Side-chain replacements in an antibody Fv against an ACT domain-containing protein

The target was an ACT domain-containing protein from candidate division MSBL1, or possibly one domain of it.

Target sequence: MIIDRESYKMSETERVLNFSIEDTDQLVEIIKGLTKLNVDVEADSTPSSIKITLQGPEHKVRNSVQKIQKLVEESKN

Starting Fv, numbered sequentially along each chain: VH: EVQLVQSGAEVKKPGESLKISCKGSGYSLTYSWIGWVRQMPGKGLEWMGIIYVGNSDTRYSPSFQGQVTISADKSISTAYLQWSSLKASDTAMYYCARVKGLTGSADFWGQGTLVTVSS VL: DIVMTQSPDSLAVSLGERATINCKSSQSLFSRHTLFNSLAWYQQKPGQPPKLLIYWADNRASGVPDRFSGSGSGTDFTLTISSLQAEDVAVYYCQQTLSSPLTFGQGTKVEIK

Co-folded model of the target and the binder:
């Protein structure tokens, strides 16, 4: 990760999402899907969870949250 | 579509100041990292630094720390690179690029600004 | 700083043949945060800005032809052009995207033999 996550605390439009993760395959699928979003995204994972930080215009962030929720649900075994 | 438009070529003398710009066209840079890359004549790419336009969080390569100033004006979707006192060794092509926070890769590049510094 | 070393410095390949460019980093590029290797490849044609080809070592950027592929992990990475075309004559750069400063390799010039 090339950019300090604390730099995003000052963004005008930021959303932080946390999800429980069942296995590594789910985690990889989610992270790869994040590359298709039209907002600035950072990800930080553990063996059992992922924290996703989004920054962008409110409507794009809201739309991206919906896409992420769908991606997480669809990646479940 | 993302386009980054840089200011025009510059011919300067050693000791002069200079500020060049990188403006988003058809895309607001407010939520973007913009990186600056130097390419000296006939040489490779050198990473200079990066700025998050929305809050001006700025990071420099150690080789360029204190040598240039990277700044931004989010109200006009523009990032800047500036020198207070140019040297002949600053002669180079300078690119700006949008850097994705997730991958760290530069997926869109400006056309470049050629800076020539000679006496 | 992470040092990126490319080999060879230049390469001449016949049209339709395979071109292989190597890139080695002074330390592992694996990111525990993303679970990917933080390595990008760029193409730069004369008089043009660089163009992103590959991110995360093996992911093609949008609009990049299938003949370009990336592979490798840790410290050793490869860009492969499976069937060289005339428009592929360029200088190719690897870049580590793991940690600032985001250093580039020195470049590899690819020419038609």
């Amino acid at each position: 990760m090339i950019i300090d996550r604390e730099s995003y605390k000052m963004s005008e439009t930021e959303r932080v999402l946390n999800f429980s993760i069942e296995d590594t395959d789910q985690l990889v699928e989610i992270i790869k899907g994040l590359t298709k979003l039209n907002v600035d995204v950072e990800a930080d994972s553990t063996p059992s969870s992922i924290k996703i930080t989004l920054q962008g215009p409110e409507h794009k962030v809201r739309n991206s949250v919906q896409k992420i929720q769908k991606l997480v649900e669809e990646s479940k075994n | 579509e993302v386009q980054l438009v840089q200011s025009g070529a510059e011919v300067k003398k050693p000791g002069e100041s200079l500020k060049i710009s990188c403006k988003g066209s058809g895309y607001s840079l407010t939520y973007s990292w913009i990186g600056w890359v130097r390419q000296m004549p006939g040489k490779g790419l050198e990473w200079m630094g990066i700025i998050y336009v929305g809050n001006s969080d700025t990071r420099y390569s150690p080789s360029f720390q204190g040598q240039v100033t990277i700044s931004a004006d989010k109200s006009i979707s523009t990032a800047y690179l500036q020198w207070s006192s140019l040297k002949a060794s600053d002669t180079a092509m300078y690119y700006c690029a949008r850097v994705k926070g997730l991958t760290g890769s530069a997926d869109f590049w400006g056309q470049g600004t050629l800076v020539t510094v000679s006496s | 700083d992470i040092v990126m070393t490319q080999s060879p410095d230049s390469l001449a390949v016949s049209l339709g043949e395979r071109a292989t460019i190597n890139c080695k980093s002074s330390q592992s590029l694996f990111s525990r945060h993303t679970l990917f290797n933080s390595l990008a490849w760029y193409q730069q044609k004369p008089g043009q800005p660089p163009k992103l080809l590959i991110y995360w070592a093996d992911n093609r950027a949008s609009g990049v032809p299938d003949r370009f592929s990336g592979s490798g992990s840790g410290t050793d990475f490869t860009l492969t052009i499976s069937s060289l075309q005339a428009e592929d004559v360029a200088v190719y750069y690897c870049q580590q995207t793991l940690s600032s400063p985001l250093t580039f390799g020195q470049g590899t010039k690819v020419e038609i033999k």

All structures and effects on binding described here were predicted by a computer model, and none was measured.

The first mutant was heavy W33Y + light N59L, and it scored below the starting design. Heavy W33, in CDR-H1, had rested against target I3, while light N59, in CDR-L2, had only grazed target K32. Tyrosine offers a smaller ring than tryptophan, and leucine removes a polar amide. The model could not place this mutant reliably, so neither replacement could be singled out, and the starting design remained the current lead.

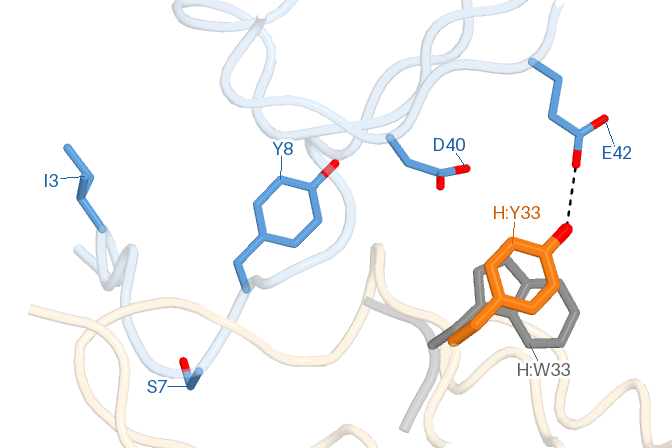
Heavy W33Y is shown near target I3, D40 and E42, with the old side chain in gray, the new one in orange and target residues in blue. Only one of the repeated predictions is pictured each time, with dashes for its possible hydrogen bonds; the description keeps to bonds found in a majority of the models.

Heavy D57Q + light W56Q was predicted to bind more weakly than the current lead. Heavy D57, in CDR-H2, had made only slight contact with target S7, but light W56, in CDR-L2, had lain against I31 and T35 on a target helix. Trading that broad ring for a flexible, polar glutamine plausibly cost nonpolar contact. That was only an inference, since two residues changed and the mutant's position on the target was uncertain.

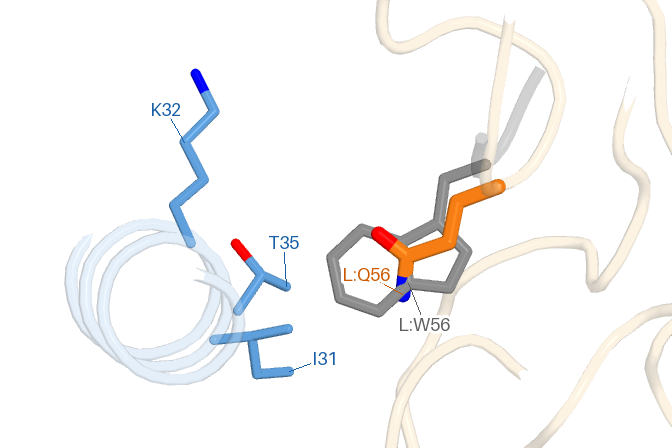
Light W56Q is shown with target I31, K32 and T35.

With light R32Y alone, the modelled interface deteriorated. This CDR-L1 arginine had just brushed target S45, and the tyrosine version gave no dependable arrangement of the complex. The replacement removed a positive charge and added a rigid ring, but so slight an original contact did not explain the loss.

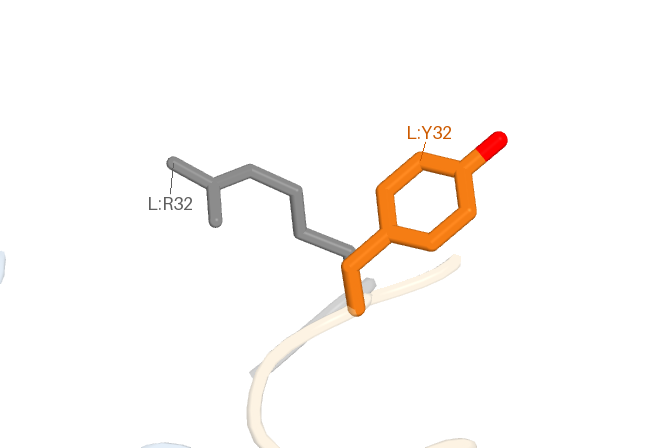
Light R32Y is shown with no target residue close enough to be drawn.

Heavy Y52I also scored below the current lead. The tyrosine, in CDR-H2, had leaned on target Q55 and formed a hydrogen bond with it. Isoleucine is branched near the backbone and has no polar group to offer a glutamine. It may have fitted this site poorly, although the model gave no trustworthy pose in which to check.

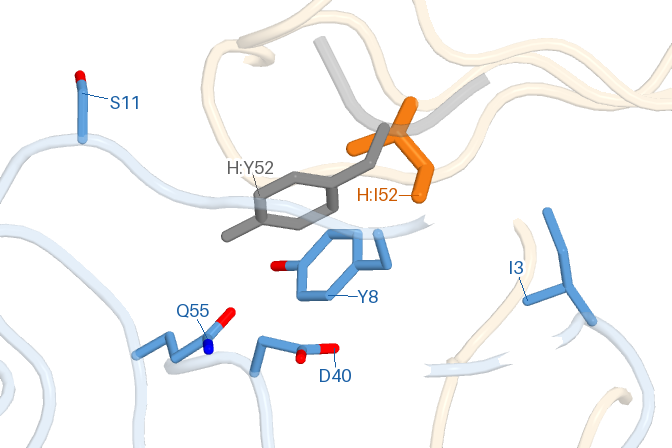
Heavy Y52I is shown with target Q55, D40 and their neighbours.

Next came heavy Y31F + light T34V, which was predicted to bind more tightly. In CDR-H1, heavy Y31 had covered target Q55, G56 and P57, and the phenylalanine kept the contact with G56 and P57. In CDR-L1, light T34 had skimmed target I31, and the valine lightly touched target A43 as well. Both replacements removed a hydroxyl, which could suit such nonpolar neighbours, but their contributions were not separated. This mutant became the current lead.

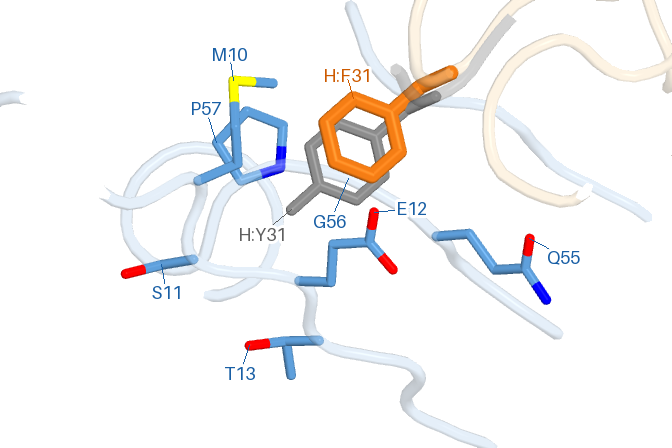
Heavy Y31F is shown with target Q55, G56, P57 and nearby residues.

Heavy Y52G scored about level with the current lead and was not carried forward. The hydrogen bond to target Q55 disappeared, and glycine made no lasting contact in its place. That bond therefore seemed dispensable in this design. It also suggested that the earlier isoleucine had suffered from something besides the missing bond, perhaps its branched shape.

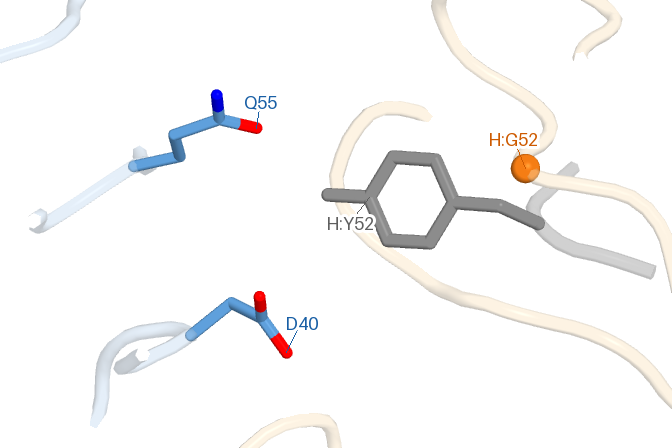
Heavy Y52G is shown with target D40 and Q55.

The modelled interface deteriorated sharply with light H33F + light L35G. In CDR-L1, light H33 had sat against target D44 and hydrogen-bonded to it, with further bonds involving the backbone at target S45. Light L35 had nestled against L27 and I31 on the target helix. Phenylalanine cannot supply histidine's side-chain hydrogen bonds, and glycine gives up leucine's nonpolar bulk. Either loss could have mattered, and no convincing pose emerged to distinguish them.

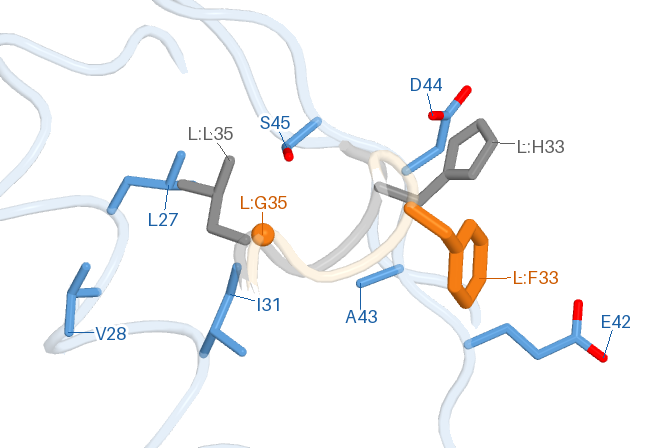
Light H33F + light L35G is shown with target L27, I31, D44 and S45.

Heavy G101R scored far above the current lead. The glycine, in CDR-H3, had been only in marginal contact with target D40 and V41. Arginine lay along D40 and E42 and formed salt bridges with both. Alternate residues of a strand point the same way, so these acids presented a shared negative patch, a natural partner for a long, positively charged side chain. As the only replacement, the arginine could be credited with the gain, and this mutant became the current lead.

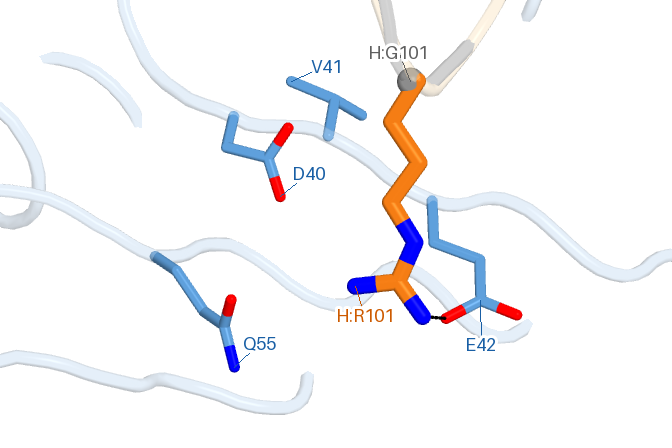
Heavy G101R is shown with target D40, V41, E42 and Q55.

With light N59Q, the modelled interface improved again. Glutamine keeps asparagine's amide on a slightly longer arm, and it still only grazed target K32. Elsewhere, light L35 gained contact with target V28. A small shift in how the light chain sat on the helix might have been responsible, since the contact at the replaced position explained little. The glutamine was carried into the current lead.

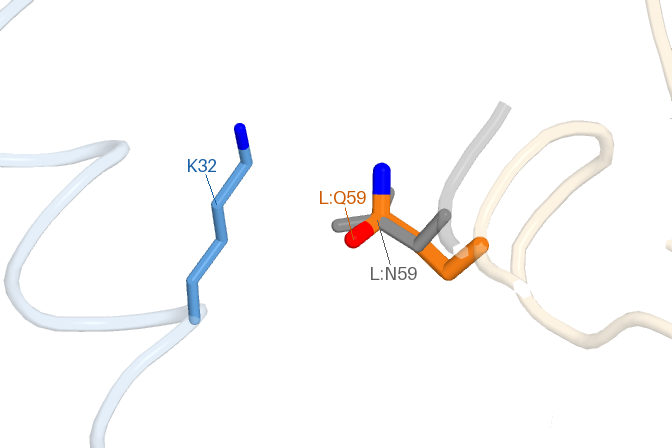
Light N59Q is shown with target K32.

Heavy L102F + light F36W was predicted to bind much more weakly. Heavy L102, in CDR-H3, had been tucked against target L34, T35 and V41, with its backbone hydrogen-bonded to that of V41. Light F36, in CDR-L1, had pressed against target V28, I31 and K32. Both replacements enlarged side chains that were already in close contact, so crowding was a reasonable guess. The model settled on no reliable complex, and the responsibility could not be divided.

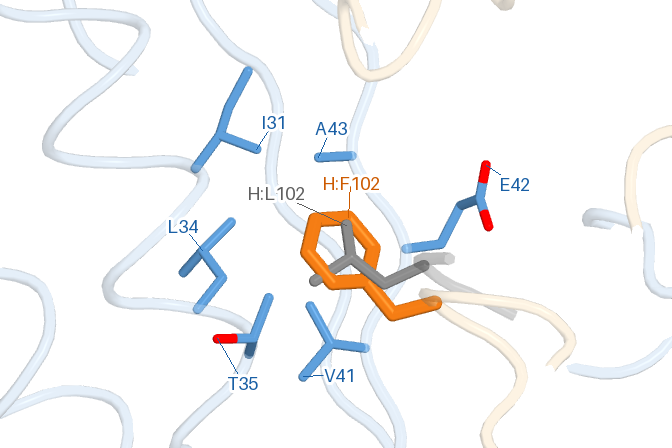
Heavy L102F is shown with target I31, L34, T35 and V41.

Heavy F31Y + heavy G54S scored above the current lead and took its place. The phenylalanine had by then been touching target E12, Q55, G56 and P57, and the restored tyrosine kept all but E12. Position 54, in CDR-H2, had no persistent target contact as either glycine or serine. Nearby, however, heavy Y52 now rested on target D40 and hydrogen-bonded to it. Serine may have steadied that loop, though the tyrosine could also have contributed. Since both rings had now appeared at heavy 31 in improved mutants, the ring itself seemed more relevant than its hydroxyl.

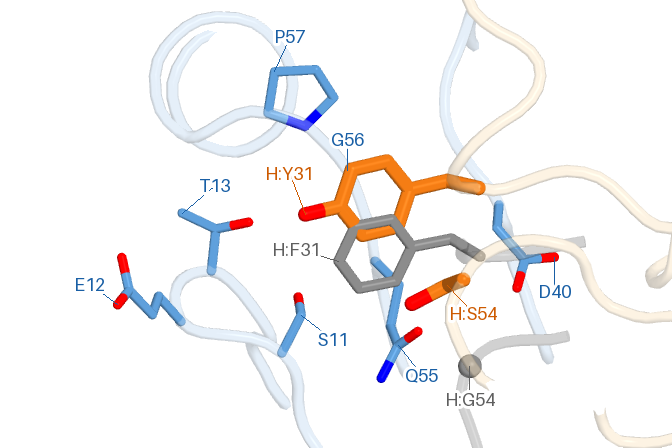
Heavy F31Y + heavy G54S is shown with target E12, D40, Q55, G56 and P57.

Heavy Y52R + light T97I scored far below the current lead. The tyrosine had hydrogen-bonded to target D40 and Q55. Arginine kept a bond to Q55, lay against Q55 and D40, and formed salt bridges with target E12 and D40. Around it, heavy Y31 left Q55 for target E12 and the backbone of S11, and heavy S54 bonded to E12. Light 97, in CDR-L3, made no sustained target contact before or after. These attractive-looking contacts did not explain the decline. The arginine might have competed with heavy R101 for D40, or the isoleucine might have disturbed the antibody internally.

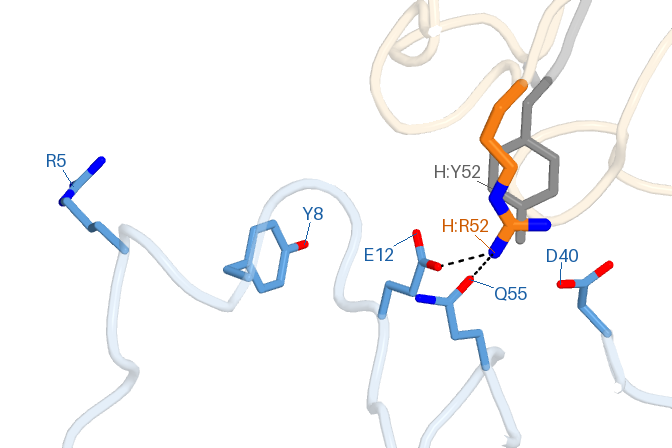
Heavy Y52R is shown with target E12, D40 and Q55.

For heavy Y31V + light Y55D, predicted binding was also much weaker. Heavy Y31 had spanned target Q55, G56 and P57, and light Y55, a framework residue, had leaned on target T35. Valine has too little reach to cover what a ring covers, and aspartate brings a charge that is costly to bury. Both were plausible liabilities, but the pair was tested together and its placement was unresolved.

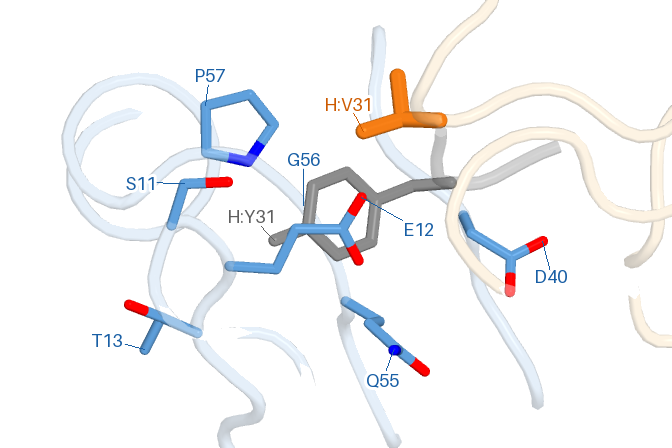
Heavy Y31V is shown with target Q55, G56, P57 and surrounding residues.

Heavy D57N + light T97S left the modelled interface essentially unchanged. Neither position held a consistent contact with the target, before or after. Removing a charge at one and a methyl group at the other appeared to be tolerated without benefit, and the current lead stayed as it was.

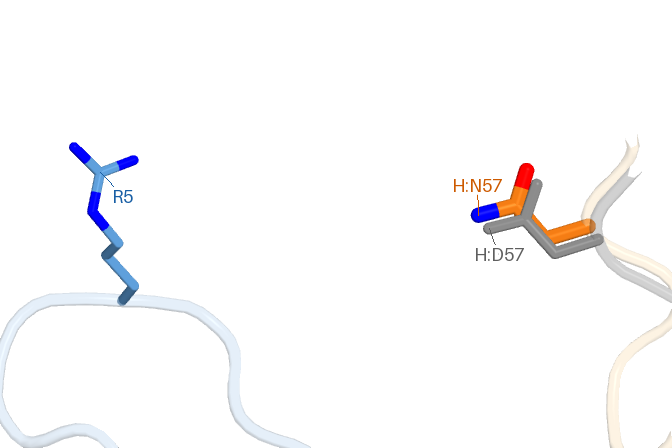
Heavy D57N is shown with target R5.

Heavy W33Q was predicted to bind more weakly. In the current lead the tryptophan no longer touched the target consistently, and neither did the glutamine. Yet heavy Y52 lost its packing and hydrogen bond with target D40. The large ring may therefore have supported neighbouring antibody residues, an interpretation also compatible with the earlier decline of the mutant carrying heavy W33Y.

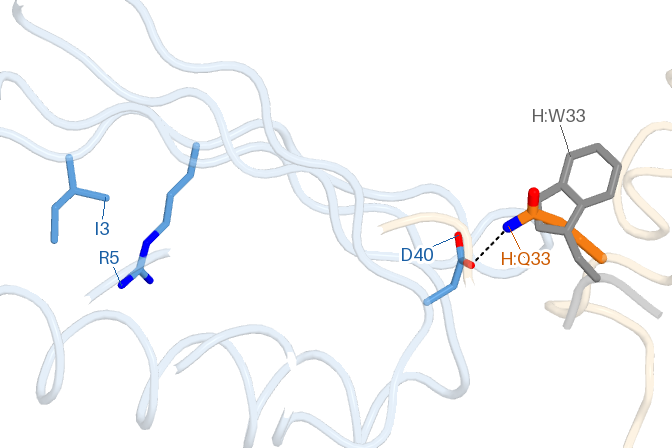
Heavy W33Q is shown with target I3, R5 and D40.

With light H33I, the modelled interface deteriorated greatly. Isoleucine retained a backbone hydrogen bond with target S45, but lost the backbone-to-backbone bond there and the histidine's packing and hydrogen bond with target D44. Light R32 also lost its backbone bond with S45, and light L35 lost contact with target I31. This single replacement suggested that the histidine's polar ring helped anchor CDR-L1 against the strand, in keeping with the earlier mutant containing light H33F.

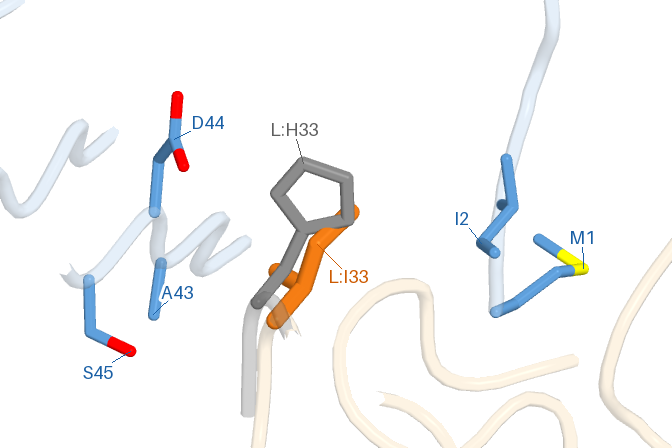
Light H33I is shown with target A43, D44 and S45.

The best design overall thus carried heavy G54S + heavy G101R + light T34V + light N59Q, with heavy 31 back at its original tyrosine. It scored far above the starting design, and its interface was predicted with confidence.

Final Fv: VH: EVQLVQSGAEVKKPGESLKISCKGSGYSLTYSWIGWVRQMPGKGLEWMGIIYVSNSDTRYSPSFQGQVTISADKSISTAYLQWSSLKASDTAMYYCARVKRLTGSADFWGQGTLVTVSS VL: DIVMTQSPDSLAVSLGERATINCKSSQSLFSRHVLFNSLAWYQQKPGQPPKLLIYWADQRASGVPDRFSGSGSGTDFTLTISSLQAEDVAVYYCQQTLSSPLTFGQGTKVEIK

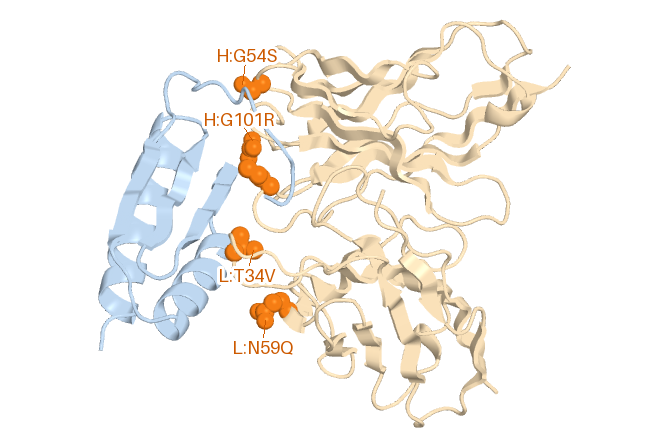
The whole final complex is shown with the target in pale blue, the antibody in pale orange and the side chains that differ from the start as orange spheres.

Along the target's strand from D40 to S45, the predictions favored polar and charged partners. The clearest gain came from arginine at heavy 101, which in the final model lay against target D40 and E42 and kept its salt bridge to D40. Histidine at light 33 suited target D44, while backbone hydrogen bonds at target V41 and S45 completed the hold on the strand.

Against the target helix from L27 to T35, the predictions favored keeping the existing nonpolar and aromatic side chains: heavy L102 and light L35, F36, Y55 and W56. They also favored an aromatic ring at heavy 31 over target G56 and P57, tyrosine at heavy 52 beside target D40 and Q55, and tryptophan at heavy 33, apparently as support.

The predictions argued against a nonpolar residue at light 33 and, less firmly because the replacements came in pairs, against enlarging, stripping away or adding polarity to the side chains on the helix. Nor did they reward every salt bridge, since the mutant with another arginine near target D40, at heavy 52, scored far below the design it came from.